Mutating a minibinder against archaeal NusA

The target was an archaeal protein annotated as probable transcription termination protein NusA, or possibly one domain of it. Its site consisted of a helix and the neighbouring loops and strand, where hydrophobic side chains lay among charged ones.

Target sequence: MKQKVFFNSETLKTMSLFEKVTRSRLKDCFEDNNNLLIFVVDSGELKKAVGKAAANVKKLETMLKRKIRIIEYHDNITRFIKSLIFPMKVADIEIGTYDQMSSEEKAEAIITIIPQDHKTRGLIIGRNASNLRNYEFIVKKYFPIRELKVQ

Starting minibinder of 72 residues: MKKKEKKRIEKIIELIEILLENADEMSDDELERIIDEIERELRKGKNGSEEVDELRHEFKILKRILRRERRQ

Co-folded model of the target and the binder:
């Protein structure tokens, strides 16, 4: 299956601005379900991209006149999810399998976040599960998962 | 400000828009031909021009993404 990442020239200009301001290599740029502009940087680039005391984030938000979030891509799904939900901390992230797996088909994981407490659980889920659905949307862009759950 | 450079910039923008709108329907050969044309026009552009430098960077990003997606 091919995953398409298509965007208009406005998004391309935004990506160019991001790389110029942050001096960081950008992997992707998209809007999440909450109208937050997400910038995905390569592994190891997050600290540089954010800047000292979040200076680059503040500058970009001023220039773009909208809220942004910078996240770091990791090829390990657990690290990616932990980076995505930062600064919230969780007790564990469990990777489950489903019974549709065959030798010729790629497995799709069921990922379960184990929160440290009920307050964190509520924050991860959000009103009407809006945060959880949003995290799932973002994770699915990079990993073949069936579902993201919170225990 | 030169009329010739302005036409070059407009041509590059048009080609980038063709890629943005149509890349998923193009063969690898069609894609590479348009990429090569953009590269040729960018090489003709004056270094130090803010418009040309901006287009170079935008195209670098676009090319990186398109080649990544077609490798998958």
């Amino acid at each position: 299956m091919k995953q398409k990442v298509f965007f208009n020239s406005e998004t391309l200009k935004t990506m160019s601005l991001f790389e110029k301001v942050t001096r960081s290599r950008l992997k992707d740029c998209f809007e999440d379900n909450n109208n937050l502009l997400i910038f995905v940087v390569d592994s190891g680039e997050l600290k540089k991209a954010v800047g000292k005391a979040a200076a680059n984030v503040k500058k970009l938000e001023t220039m773009l006149k909208r809220k942004i979030r910078i996240i770091e891509y990791h090829d390990n799904i657990t690290r990616f999810i932990k980076s995505l939900i930062f600064p919230m901390k969780v007790a564990d992230i469990e990777i489950g399998t489903y019974d549709q797996m065959s030798s010729e088909e790629k497995a799709e994981a069921i990922i379960t976040i184990i929160p440290q407490d009920h307050k964190t659980r509520g924050l991860i889920i959000g009103r009407n599960a809006s945060n959880l659905r949003n995290y799932e949307f973002i994770v699915k862009k990079y990993f073949p998962i069936r579902e993201l759950k919170v225990q | 400000m030169k009329k010739k450079e302005k036409k070059r910039i407009e041509k590059i923008i048009e080609l980038i828009e063709i890629l943005l709108e149509n890349a998923d329907e193009m063969s690898d050969d069609e894609l590479e031909r348009i990429i090569d044309e953009i590269e040729r026009e960018l090489r003709k552009g004056k270094n130090g021009s803010e418009e040309v430098d901006e287009l170079r960077h935008e195209f670098k990003i676009l090319k990186r993404i398109l080649r990544r997606e077609r490798r998958q």

All structures and outcomes here were predicted computationally, not measured by experiment.

At the start, the binder's third helix laid Ile61, Leu62 and Ile65 on a hydrophobic patch formed by target Phe7, Leu12 and Met15. Beside them, binder His57 hydrogen-bonded to target Ser16 and Glu19, while the binder's first helix met the target's N-terminal loop. Each mutant was made from the running best, initially this design, and compared with it.

L20M/D24N scored about level with the starting design and was not kept. In the first helix, Met20 retained leucine's packing on target Phe7, Asn8 and Ser9 and also reached Leu12. Asn24 traded aspartate's salt bridge to target Lys4 for packing on that lysine and a hydrogen bond to the target's Val5 backbone. Gains and losses may have cancelled.

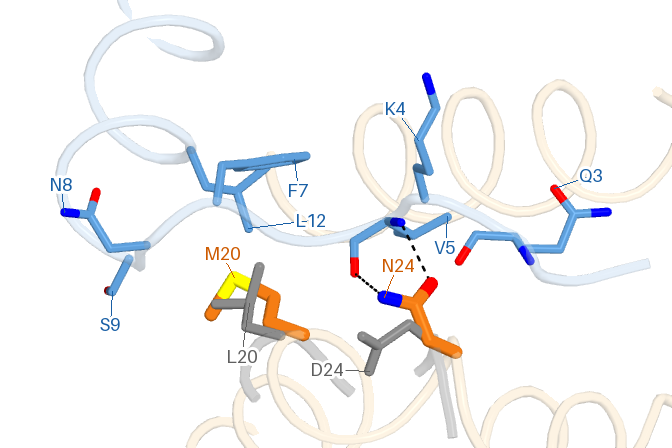
L20M/D24N near target Lys4, Val5, Phe7 and Leu12, with old side chains gray, new ones orange and target residues blue. Only one of the repeated predictions is pictured each time, with dashes for its possible hydrogen bonds; the text goes by what most predictions agree on, which may be fewer bonds.

E58D/I61F was predicted to destabilize the complex greatly. Binder Glu58 had rested against target Leu12 and Lys13, and Ile61 against target Leu12, Met15, Ser16 and Glu19. The mutant could not be placed reliably, perhaps because aspartate had less reach or the phenyl ring crowded the middle of the interface.

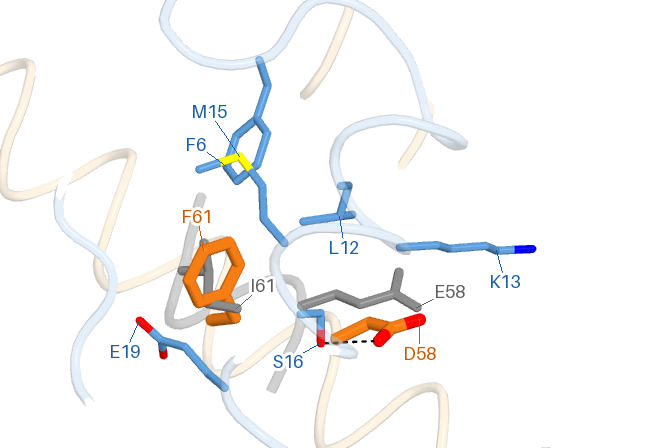
E58D/I61F beside target Leu12, Lys13, Met15 and Glu19.

D24H/E69L scored far below the running best. It removed binder Asp24's salt bridge to target Lys4 and replaced Glu69, which only grazed the target's N-terminal loop from the end of the third helix. No dependable pose emerged, and these peripheral contacts did not explain so large a drop.

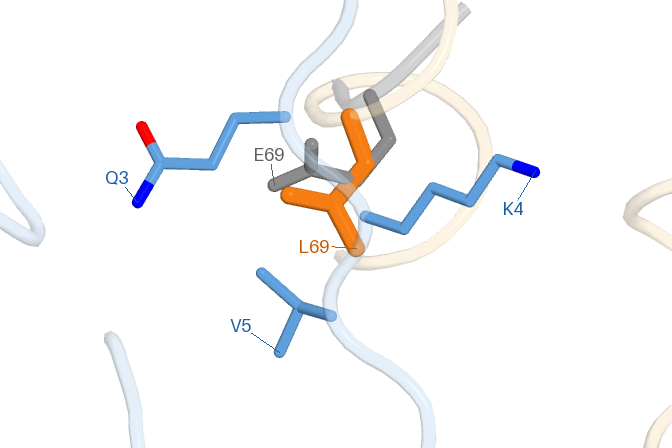
E69L overlaid on the earlier pose, with target Gln3, Lys4 and Val5.

E10K/D24H/E69L also scored far below the starting design. The added charge reversal lay in the first helix, where Glu10 had no lasting target contact, and the binder's placement remained uncertain.

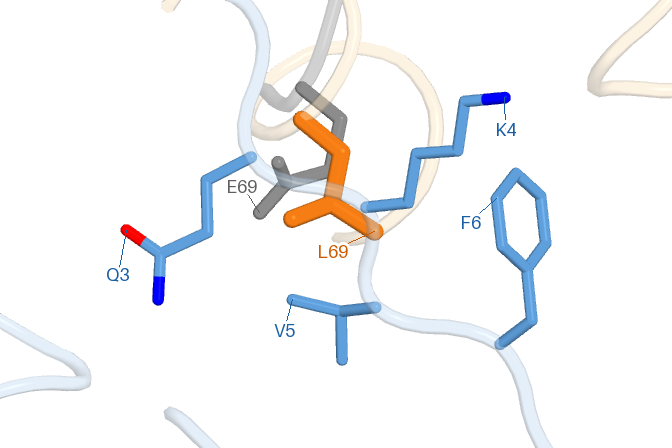
E69L in the earlier pose, near target Gln3, Lys4, Val5 and Phe6.

D24E/E58H/R64A was predicted to destabilize the complex. Binder Glu24 kept the salt bridge to target Lys4, but Ala64 lost arginine's salt bridge to target Glu19 and its hydrogen bond to the target's Leu26 backbone. The binder shifted, and His58 now hydrogen-bonded to target Glu19. The first helix gained packing on target Ser9 and Leu12, while binder Glu54 lost its salt bridge to target Lys20 and binder His57 left target Ser16. The new contacts apparently did not repay the losses.

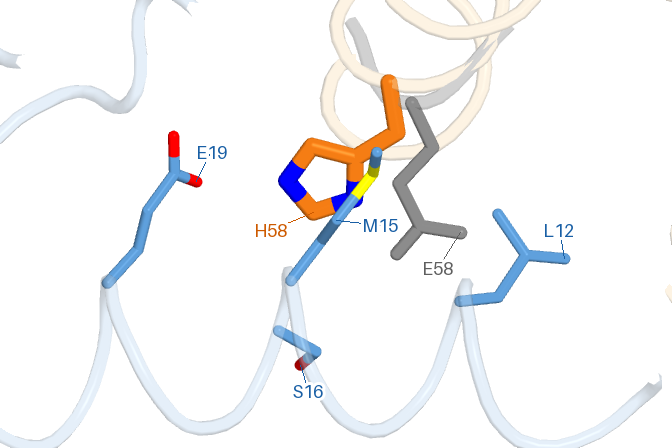
E58H with target Leu12, Met15, Ser16 and Glu19, the old binder overlaid on the new pose.

With L20F/D24N/R64F, the design scored far below the running best and had no trustworthy pose. Binder Asn24 had been tolerated earlier, so suspicion fell on the aromatic rings. Phe20 may have been too bulky against the target loop, and Phe64 could not reproduce arginine's polar bonds.

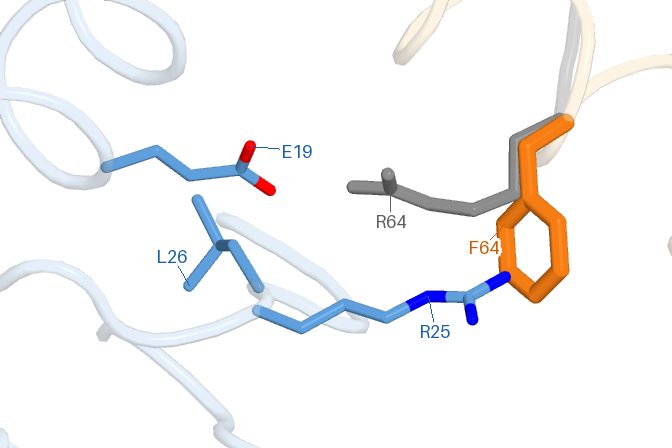
R64F set on the earlier pose beside target Glu19, Arg25 and Leu26.

A large destabilization was predicted for I61V/R64M. Valine trimmed a carbon from the binder's central hydrophobic contact, and methionine kept much of arginine's length without the charge that paired with target Glu19. Either could have mattered, but the new contacts could not be modelled reliably.

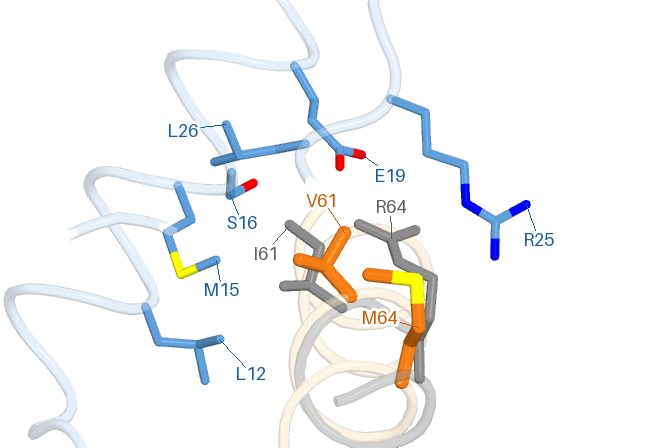
I61V/R64M in the earlier pose, with target Leu12, Met15, Glu19 and Arg25.

E58R/I65S/R68H scored far below the running best, leaving the pose unresolved. Binder Ile65 had covered target Phe7 and Met15, a surface ill suited to a small polar serine. Arg58 brought positive charge toward target Lys13, and His68 may have been too short to keep arginine's hydrogen bond to the target's Lys27 backbone.

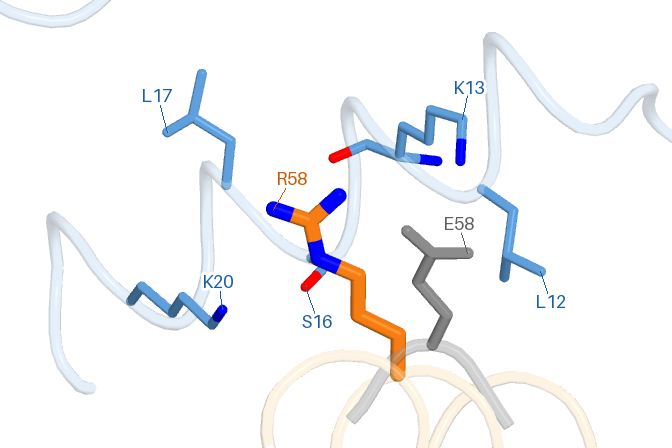
E58R overlaid on the earlier pose near target Leu12, Lys13, Ser16 and Lys20.

E54Y/R64S was predicted to destabilize the complex severely. Binder Glu54 and Arg64 had paired with target Lys20 and Glu19, respectively, and neither replacement could form a salt bridge. Losing both pairings may explain why no clear placement was found.

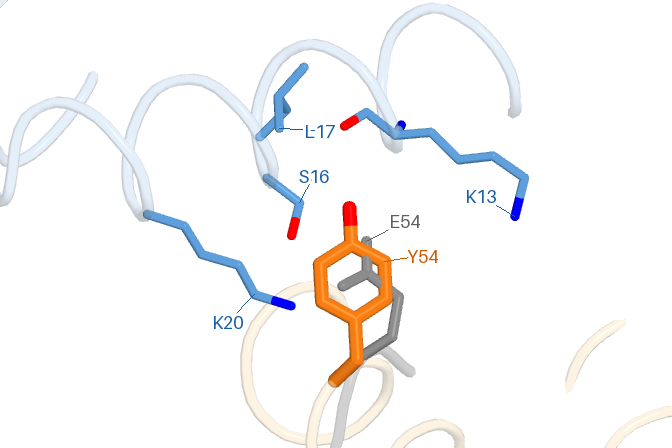
E54Y in the earlier pose, beside target Lys13, Ser16, Leu17 and Lys20.

For I61R/L62K, the score fell far below that of the starting design. Binder Ile61 and Leu62 had both lain against target Leu12, with Leu62 also touching target Phe7. No credible pose resulted, probably because burying charges on this patch would cost them their surrounding water.

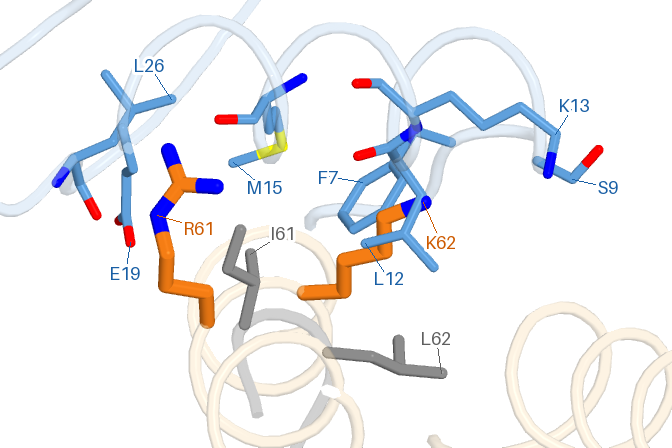
I61R/L62K set on the earlier pose among target Phe7, Leu12, Met15 and Glu19.

E58Q/R64L/R68L was predicted to be strongly destabilizing. Glutamine preserved the size of binder Glu58, but leucine side chains could not replace the arginines' hydrogen bonds to the target backbone at Leu26 and Lys27, or the salt bridge to target Glu19. With the pose uncertain, these losses remained only a plausible cause.

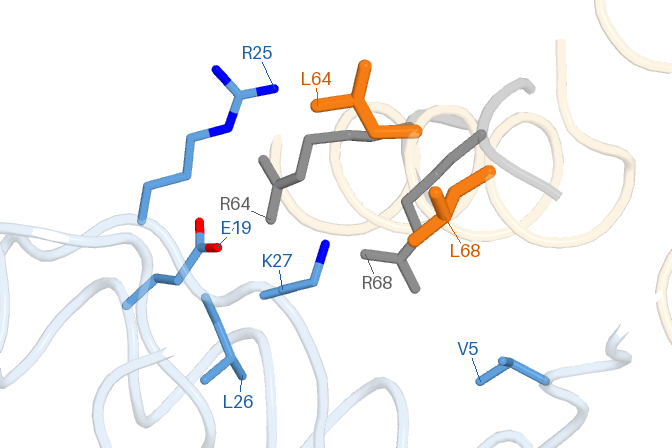
R64L/R68L in the earlier pose, near target Glu19, Arg25, Leu26 and Lys27.

A23S/D24H scored above the starting design and became the running best. Binder position 23 made no persistent target contact as alanine or serine. His24 gave up aspartate's contacts with target Lys4 and Phe6 and merely brushed target Gln3, so the contacts did not account for the gain. D24H had fared badly alongside E69L, a reminder that a combined result need not describe each mutation in it.

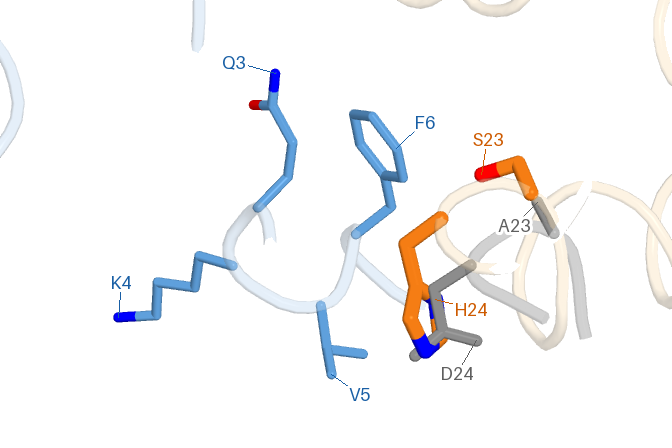
A23S/D24H with target Gln3, Lys4, Val5 and Phe6.

L20I/E54Q/E58R scored far below the new running best. In that parent, binder Glu54 and Glu58 formed salt bridges with target Lys20 and Lys13. Neutralizing one and reversing the other probably spoiled the charge match, while the branching of Ile20 may have altered packing on the target loop. There was no reliable pose to check either idea.

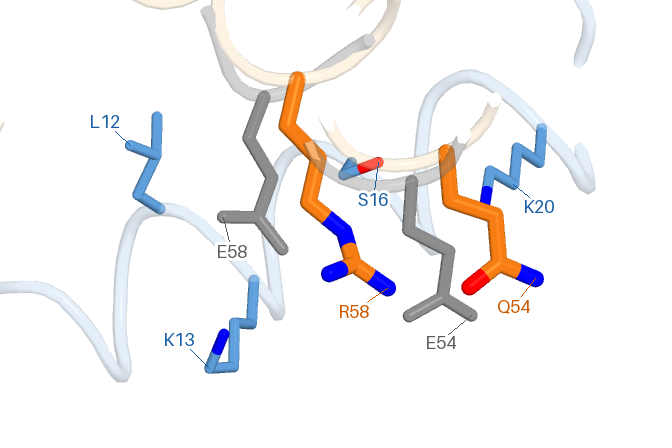
E54Q/E58R overlaid on the earlier pose, with target Leu12, Lys13, Ser16 and Lys20.

E54R/E58K was predicted to destabilize the complex by a wide margin. Both salt bridges to the target lysines vanished, and the binder adopted a different pose. Its Arg54 found no regular partner, while its Lys58 lay along the target helix and paired with Glu19 there. Repulsion from the target lysines may have driven the move.

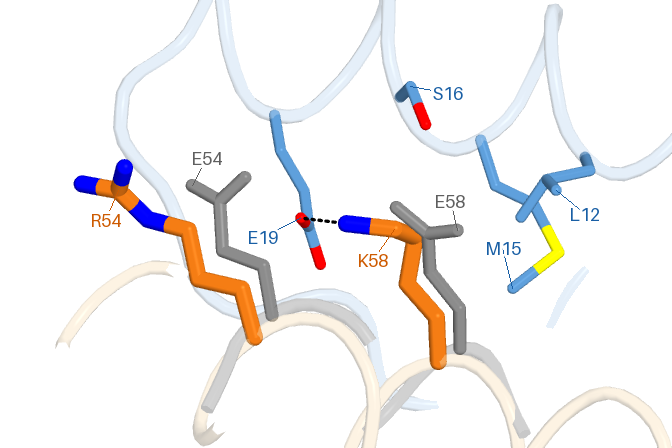
E54R/E58K near target Leu12, Met15, Ser16 and Glu19, the old binder overlaid on the new pose.

N47P/E58M/E69L was predicted to stabilize the complex and was carried forward with A23S/D24H. Binder Met58 lost the salt bridge but still packed against target Leu12 and Lys13, whose hydrocarbon portions suit a flexible nonpolar chain. Leu69 settled against target Gln3 and Val5, where glutamate had only skimmed the loop. Position 47, in a binder loop, had no stable target contact before or after, though proline may have stiffened it.

Elsewhere, binder His24 and Arg70 gained packing on target Lys2, binder Glu54 came to rest on target Lys13, and binder Leu62 lost touch with target Phe7. No single mutation could take the credit. His24 and Leu69 now coexisted in an improved design, suggesting that their effect depended on the surrounding sequence.

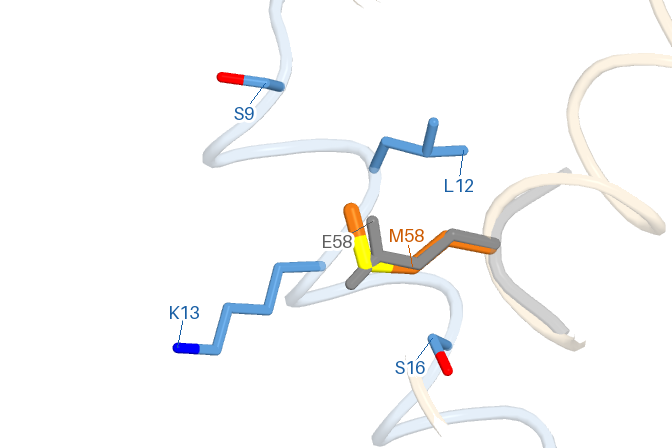
E58M beside target Ser9, Leu12, Lys13 and Ser16.

I13E/E54L left the predicted stability essentially unchanged and was not adopted. Binder position 13 had no consistent target contact with either side chain. Leu54 only grazed target Lys13, Ser16 and Lys20, so glutamate's packing on that Lys13 seemed dispensable in this background.

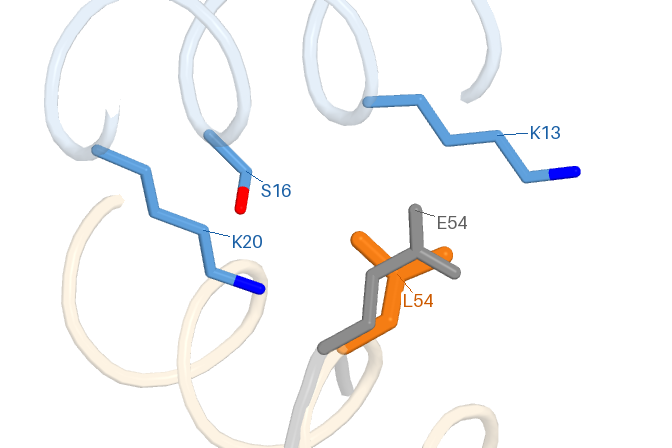
E54L with target Lys13, Ser16 and Lys20.

The overall best design carried A23S/D24H/N47P/E58M/E69L. It scored far above the start, and its interface was predicted with confidence.

Final sequence: MKKKEKKRIEKIIELIEILLENSHEMSDDELERIIDEIERELRKGKPGSEEVDELRHMFKILKRILRRLRRQ

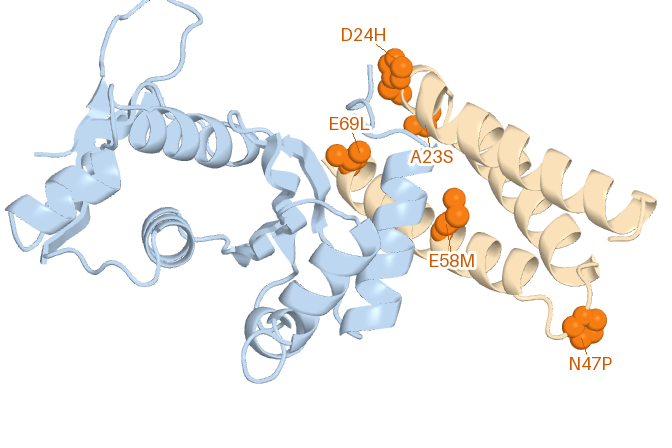
The whole final complex, with the target pale blue, the binder pale orange and side chains that differ from the start as orange spheres.

The predictions favored a binder with a hydrophobic centre: Leu20, Met58, Ile61, Leu62 and Ile65 over target Phe7, Leu12 and Met15. Around it they favored polar partners, with binder His57 bonded to target Ser16 and Glu19, and binder Arg64 to target Glu19 and the Leu26 backbone. In the final model, binder Arg68 also paired with target Asp42, and binder His24 and Leu69 rested on the target's N-terminal loop, although that pair scored well only in the company of other mutations.

The predictions disfavored designs that replaced binder Arg64, resized Ile61, put charged or small polar residues at 61, 62 or 65, or brought positive charge to 54 or 58 opposite the target's lysines. Because every mutant combined mutations, these were recurring patterns or chemical inferences rather than isolated effects. Overall, the models favored keeping the central packing and the arginine at 64 intact while adjusting the residues around them.